The target was a PemK/MazF family toxin from an archaeal type II toxin-antitoxin system.

Target sequence: MKINYKPNGGGPAKRNPPKQWEVWLADAPFGAEGKKRCPVLVGKRGGMSYAVYEIIPSSLRGGQDVVITDLLRCGLEKPSAVRVRSSASIEMNAFVQKMGDLDQADISKCISAMR

Starting antibody Fv, numbered sequentially along each chain: VH: EVQLVESGGGLVQPGGSLRLSCAASGFSFAFYNMNWVRQAPGKGLEWVGEIGRPSQKSTTHYAESVKGRFTISRDDSKNSLYLQMNSLKTEDTAVYYCARFGFPYPFGGDPSGLIQPWGQGTTVTVSS VL: DIVMTQTPLSLSVTPGQPASISCKSSQSLQDTSTVTLLNWVLQKPGQSPQRLIYEVSNRDSGVPDRFSGSGSGTDFTLKISRVEAEDVGVYYCMQSYDYYTFGQGTKLEIK

Co-folded model of the target and the binder:
Amino acid sequence: MKINYKPNGGGPAKRNPPKQWEVWLADAPFGAEGKKRCPVLVGKRGGMSYAVYEIIPSSLRGGQDVVITDLLRCGLEKPSAVRVRSSASIEMNAFVQKMGDLDQADISKCISAMR
Amino acid sequence: EVQLVESGGGLVQPGGSLRLSCAASGFSFAFYNMNWVRQAPGKGLEWVGEIGRPSQKSTTHYAESVKGRFTISRDDSKNSLYLQMNSLKTEDTAVYYCARFGFPYPFGGDPSGLIQPWGQGTTVTVSS
Amino acid sequence: DIVMTQTPLSLSVTPGQPASISCKSSQSLQDTSTVTLLNWVLQKPGQSPQRLIYEVSNRDSGVPDRFSGSGSGTDFTLKISRVEAEDVGVYYCMQSYDYYTFGQGTKLEIK
Repeated sequence: MKINYKPNGGGPAKRNPPKQWEVWLADAPFGAEGKKRCPVLVGKRGGMSYAVYEIIPSSLRGGQDVVITDLLRCGLEKPSAVRVRSSASIEMNAFVQKMGDLDQADISKCISAMR
Repeated sequence: EVQLVESGGGLVQPGGSLRLSCAASGFSFAFYNMNWVRQAPGKGLEWVGEIGRPSQKSTTHYAESVKGRFTISRDDSKNSLYLQMNSLKTEDTAVYYCARFGFPYPFGGDPSGLIQPWGQGTTVTVSS
Repeated sequence: DIVMTQTPLSLSVTPGQPASISCKSSQSLQDTSTVTLLNWVLQKPGQSPQRLIYEVSNRDSGVPDRFSGSGSGTDFTLKISRVEAEDVGVYYCMQSYDYYTFGQGTKLEIK
């Protein structure tokens, strides 16, 4: 994939839209008081908005949360899980920066857990 | 404790080459973009370049003043950042800092990713 | 490249008095996420640089609340409400929107 995006800390000159199964830092409504800046897994686009799933520390996961095994590919420094049973809808301007991509094996686990 | 320690500075003639190293400790080096910044004597800060983390395919970007002459690389197994400087000019004389310019977000209540550490610098002198 | 222009380049302040530093960018630093990628960095004498403020107005940990940042678009300001002796050094604005560019620096001195 040839895209014009800037790595973490460099800011954007141009951005490709978020794509399903990418991991992004975003301002999303997963905070106790509304929006918080957190890692999210990008879901399907619905018109002008995107479904996103919260990525949480593995220590806080429940039985339905999917543990991420390839943290380095995702750009996630700490043991993390995807909360696949709970999504939010956010617009393009809430995405701050791409962190990485979910590995294919972890994608398969998420698909299985989402059904 | 997060630390960045530069080394490899010294005196070199114009047209020469020099390789700087930056040893990182106290954080998961492979998860961060890394930067070189320089400061000529009595002058301000000048960004030199950035290397992306592996999740960003370790791509590099350079200031125009050094493009084509300097190369940034990283060895994540050794927590090390490098700057290869070729075709050195007298205007490359500076203190060279390595720095971690991180994203400002806490994860799970841990603010460690918000810290922006700089090394203490290593001096490069390009003189006849 | 994005050019960052600071004024003044030198500032001499009586202890206890306020100080204000202006920074202008050659283009908007507002990201498509409504985040504005303007930072302030201090280099104290004999020390490495350290960031004071990120995203215009957020103080880094340990930065006293007498430091405040403001601005939008292309015009930004760092204010020190009451200058203390430990505040001496060179202050840089830095854009992190398109890689990085520093302003020329503002040397703050106590008179």

Every structure and change in binding described here was predicted, not measured.

## Design 1: Two phenylalanines

The starting antibody, the first reference, received heavy-chain F31M and F107W. F31 had rested against target L71, L72 and G75 through E77, and F107 against target P39, I55, I56, P57 and K78.

The design ranked lower and was dropped. It had no reliable modelled pose, so contacts could not show which mutation was responsible.

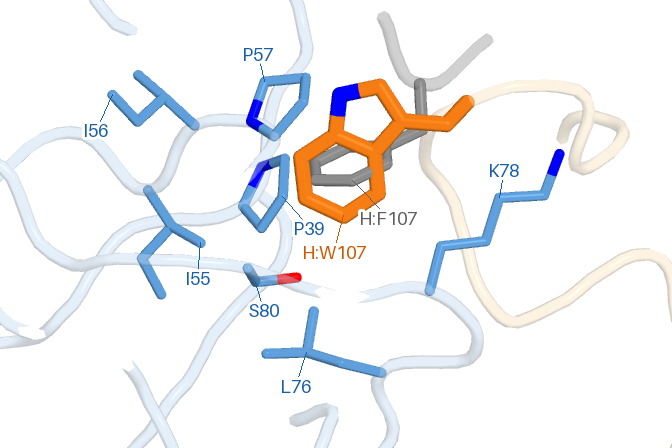
Heavy-chain F107W is shown near target P39, I55, I56 and P57, with the old side chain gray, the new one orange and target residues blue. Each close-up shows one of several predicted models, with close polar atoms joined by dashes; a bond that most other predictions lack is treated as absent in the text.

## Design 2: Branched side chains

Heavy-chain F31V shrank the side chain lying on target L72 and L76, while heavy-chain E50T replaced a glutamate that grazed target G10.

The result was a predicted loss, and the reference stayed. The pose was again uncertain, but both designs had removed F31, suggesting that its broad ring covered this patch better than methionine or valine.

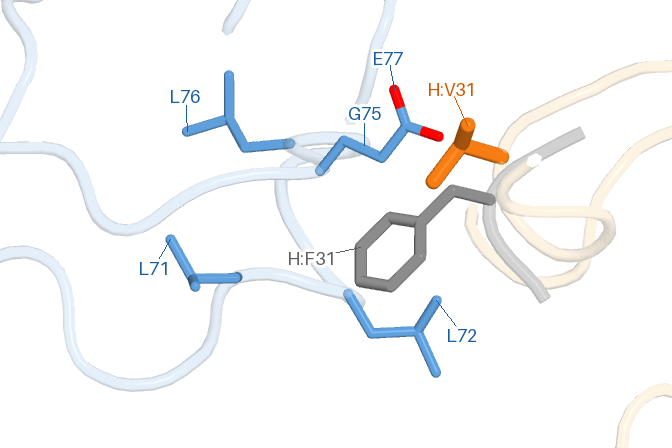
Heavy-chain F31V is shown with target L71, L72, G75, L76 and E77.

## Design 3: Rearranging polar groups

Heavy-chain Y105F took the hydroxyl off a ring contacting target L25, R37, P39 and M99. Light-chain S33Y and T34N changed residues that brushed target N93 and, for S33, F95.

This combination scored below the reference and was discarded. Without a dependable pose, the missing hydroxyl and the added light-chain bulk both remained possible causes.

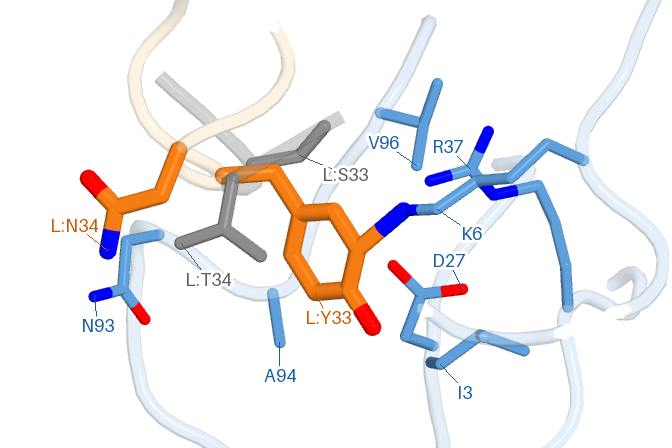
Light-chain S33Y and T34N appear near target K6, D27, R37 and N93.

## Design 4: Removing two charges

Heavy-chain E50M and R53L exchanged charged residues for hydrophobic ones. E50 had only skimmed target G10, whereas R53 had hydrogen-bonded to the backbone of target M99.

By the model, this antibody was less likely to bind, so neither mutation was kept. No trustworthy pose emerged, though leucine's inability to donate a side-chain hydrogen bond offered one possible explanation.

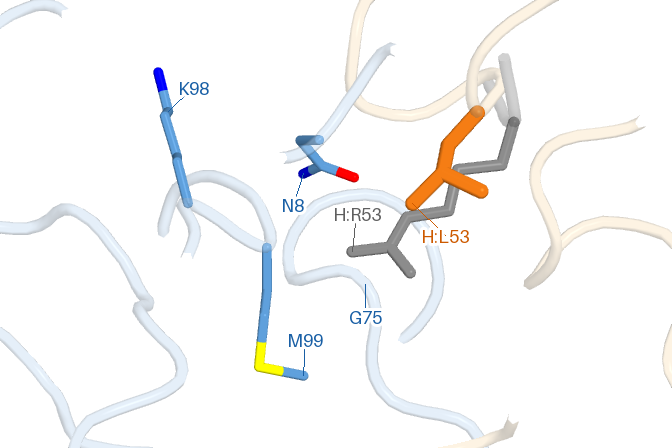
Heavy-chain R53L is drawn with target N8, G75, K98 and M99.

## Design 5: A proline and a glycine

Heavy-chain P54V altered a residue that leaned on target L72. It came with heavy-chain G113Y, at a position with no lasting target contact.

The pair gave a predicted gain and became the reference. V54 still met L72, and Y113 made no consistent contact. Elsewhere, heavy-chain Y105 reached target L76, while heavy-chain Q56 lost its hydrogen bond to the target K98 backbone. Valine may have fitted L72 better, or replacing proline and glycine may have changed the loops' preferred shapes.

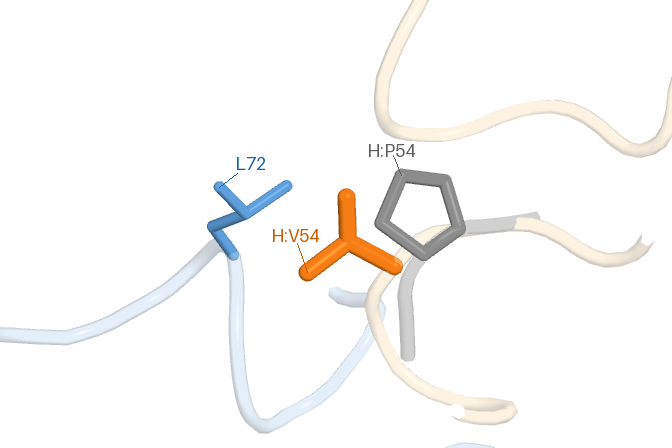
Heavy-chain P54V is shown beside target L72.

## Design 6: Changes in three loops

Heavy-chain F107W returned, now with light-chain D31L and Y99G. F107 sat on the target patch around P39 and I55 through P57. D31 only grazed target K6 in this reference, and Y99 brushed target G10 and K14.

The design scored far above the reference and replaced it. In a shifted pose, W107 held the same patch, trading target K78 for S80. L31 settled against target P12, R15 and V96, and G99 formed a backbone-to-backbone hydrogen bond with target G10. Heavy-chain H61 also reached G10, and light-chain L37 met P12.

Leucine plausibly added hydrophobic contact while glycine let the target loop approach, though no mutation was tested alone. Tryptophan's presence here also made F31M the likelier problem in design 1.

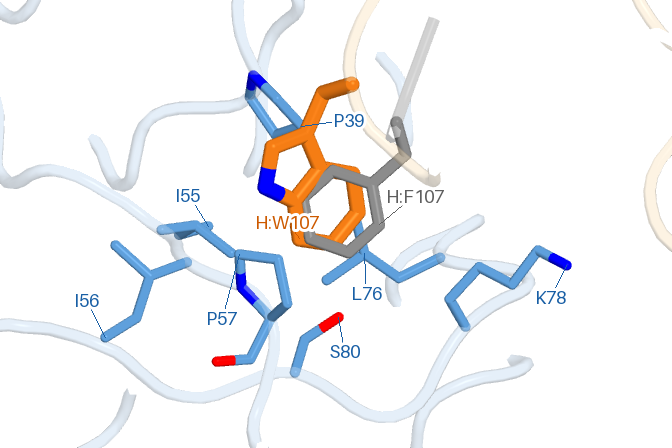
Heavy-chain F107W appears among target P39, I55, I56, P57 and S80.

## Design 7: Valine in, valine out

Heavy-chain Y105V removed a ring that now rested on target L25. Light-chain V35E put a charge where valine had touched target V96.

Together they were predicted to be harmful and were set aside. The pose moved, E35 formed a salt bridge with target R37, and V105 had no persistent contact. The new charge pair apparently could not repay the lost nonpolar packing.

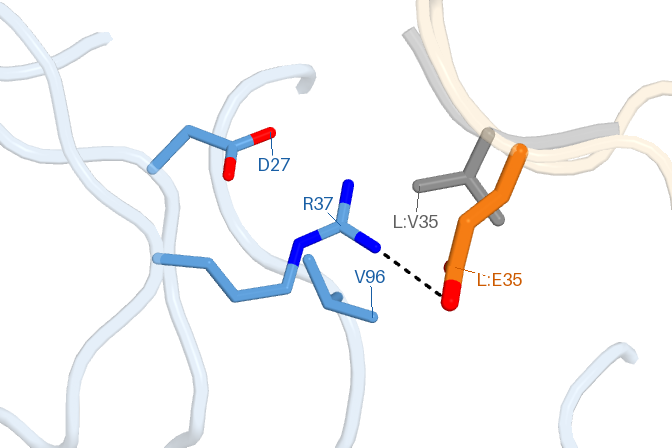
Light-chain V35E is shown with target D27, R37 and V96.

## Design 8: One longer, one shorter

Heavy-chain A30R and light-chain S96G changed residues in slight contact with target L72 and P12, respectively.

A large predicted loss followed, leaving design 6 as the reference. R30 lay against L72, G96 skimmed target G11 and P12, and heavy-chain Y32 stopped packing against target E77. New hydrogen bonds appeared elsewhere, so the contacts did not readily explain the size of the loss.

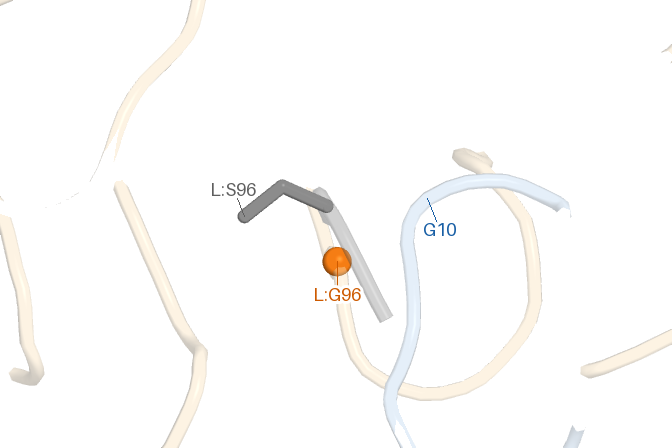
Light-chain S96G is drawn near target G10.

## Design 9: Aromatic to aliphatic

Heavy-chain F29I and F103L each removed a ring. F29 had no regular target contact, while F103 pressed against target L25, V96 and Q97.

This design ranked higher and became the reference. L103 only brushed those residues and target R37, but the pose shifted, bringing heavy-chain S55 onto target R73 and heavy-chain Y113 onto target K78. Heavy-chain S28 now hydrogen-bonded to target E77 through its backbone, and heavy-chain R53 lost a bond to the target K98 backbone. The benefit may have come from this overall reseating.

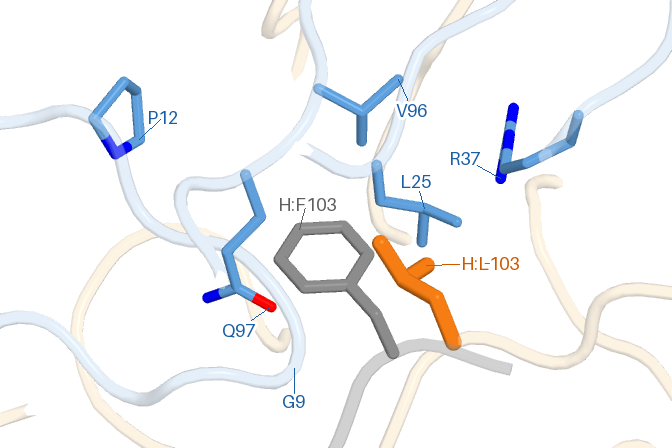
Heavy-chain F103L appears with target L25, R37, V96 and Q97.

## Design 10: Polar replacements

Heavy-chain W107D was paired with light-chain L37Q. W107 covered target P39, I55 through P57, K78 and S80, and hydrogen-bonded to the I55 backbone. L37 no longer had a stable target contact.

The model rated this design less likely to bind, and it was dropped. D107 scarcely reached P57, and Q37 stayed out of contact. The likely cause was that a short, charged aspartate could not cover a largely hydrophobic patch.

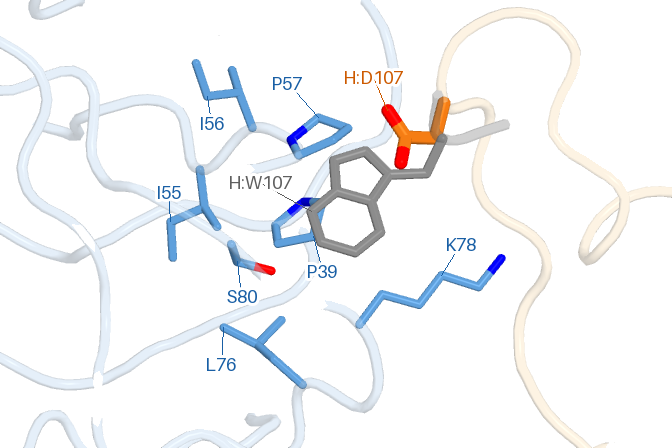
Heavy-chain W107D is shown against target P39, I55, I56, P57 and K78.

## Design 11: Light-chain neighbors

Light-chain G99A and Y100S changed adjacent residues, neither in consistent contact with the target in the current reference.

They were predicted to be harmless but brought no gain, so design 9 stayed. A99 touched target G9 and made a backbone hydrogen bond with G10, while S100 remained unengaged. Alanine was apparently small enough to permit the backbone pairing seen earlier with glycine.

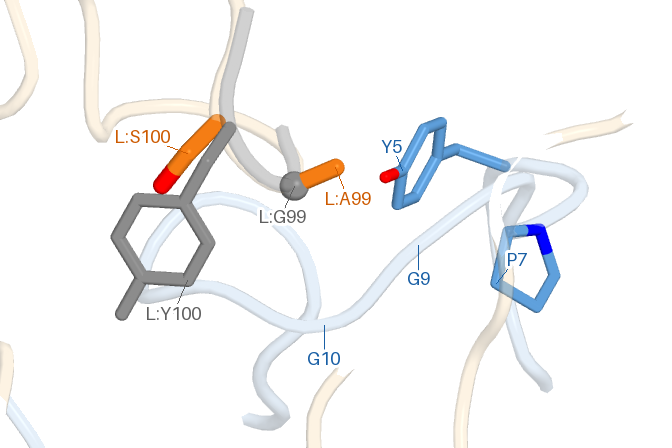
Light-chain G99A and Y100S are drawn with target Y5, P7, G9 and G10.

## Design 12: Related side chains

Heavy-chain Y32H replaced a ring that both lay against and hydrogen-bonded to target E77. Heavy-chain R53K changed a residue now only grazing target G75 and M99.

The design ranked about level with the reference, which was retained. H32 kept the hydrogen bond without the packing, heavy-chain Y113 gained contact with E77, and K53 still brushed M99. Preserving a hydrogen-bonding ring and a long, positive side chain may have been enough.

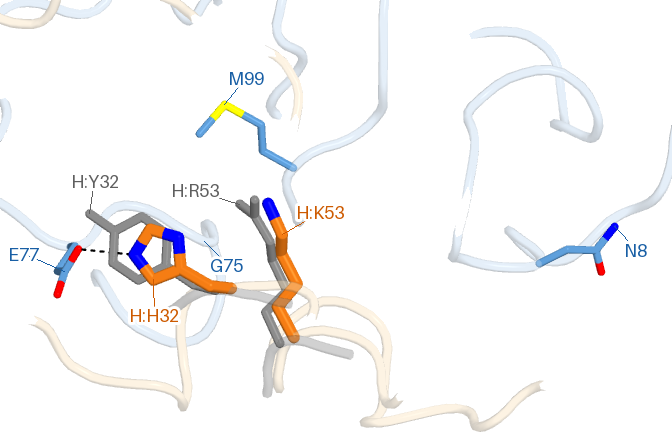
Heavy-chain Y32H and R53K appear near target G75, E77 and M99.

## Design 13: Revisiting position 54

Heavy-chain V54P restored the original proline where valine met target L72. Light-chain L29V shortened a residue with no sustained target contact.

The pair scored below the reference and was not carried forward. Neither new residue held a contact, and heavy-chain S55 lost its packing against target R73. Together with design 5, this suggested a preference for valine over proline, although both comparisons included a second mutation.

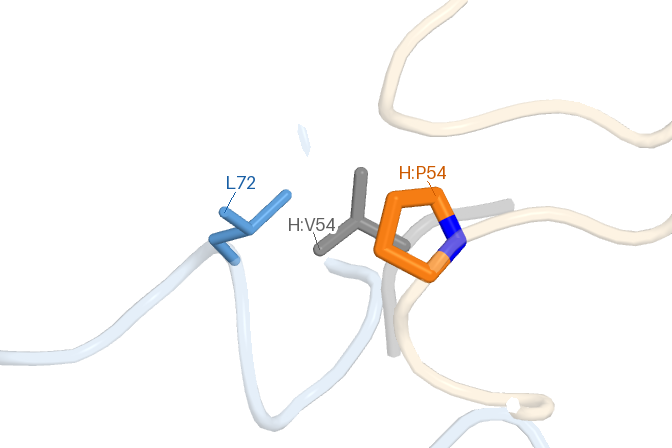
Heavy-chain V54P is drawn beside target L72.

## Design 14: An arginine and an aspartate

Heavy-chain R53T came with light-chain D98F. R53 had lightly touched target G75 and M99, and D98 had skimmed target P7, G11 and A13.

The outcome was a predicted loss, and the reference held. T53 fell out of contact, and F98 merely brushed target K6 and G11. Designs with leucine or threonine at 53 had lost while the one with lysine held level, hinting that positive charge mattered. A poorly buried F98 could also have contributed.

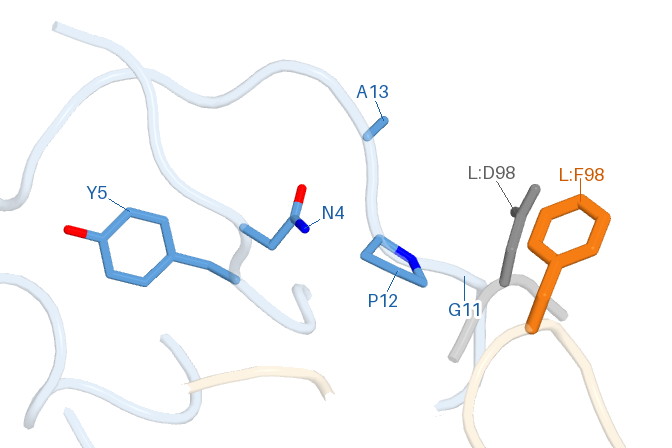
Light-chain D98F is shown with target Y5, G11, P12 and A13.

## What the predictions favored

Design 9 was the best overall and ranked far higher than the start, with a confidently modelled interface. It carried heavy-chain F29I, P54V, F103L, F107W and G113Y, plus light-chain D31L and Y99G.

Final sequence: VH: EVQLVESGGGLVQPGGSLRLSCAASGFSIAFYNMNWVRQAPGKGLEWVGEIGRVSQKSTTHYAESVKGRFTISRDDSKNSLYLQMNSLKTEDTAVYYCARFGLPYPWGGDPSYLIQPWGQGTTVTVSS VL: DIVMTQTPLSLSVTPGQPASISCKSSQSLQLTSTVTLLNWVLQKPGQSPQRLIYEVSNRDSGVPDRFSGSGSGTDFTLKISRVEAEDVGVYYCMQSYDGYTFGQGTKLEIK

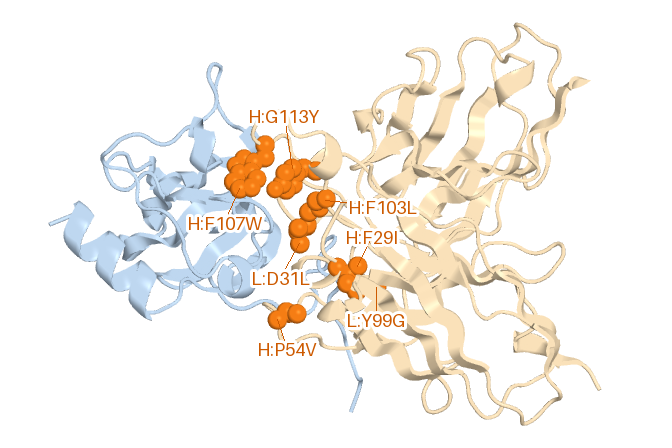
The final complex is shown with the target pale blue, the binder pale orange and side chains that differ from the start as orange spheres.

Because mutations always came in groups, each position's preference remained an inference. On the heavy chain, the predictions favored a large aromatic at 107 for target P39 and I55 through P57, phenylalanine at 31 and valine at 54 around target L72, and tyrosine at 105 against target L25, R37 and P39. On the light chain, they favored leucine at 31 near target P12 and a small residue at 99.

Polar contacts complemented this packing: a hydrogen-bonding ring at heavy-chain 32 for target E77, and salt bridges, never mutated, from heavy-chain D110 to target K78 and light-chain E55 to target R37. The predictions argued against stripping the rings from heavy-chain 31, 105 or 107, removing the positive charge at heavy-chain 53, or combining heavy-chain A30R with light-chain S96G.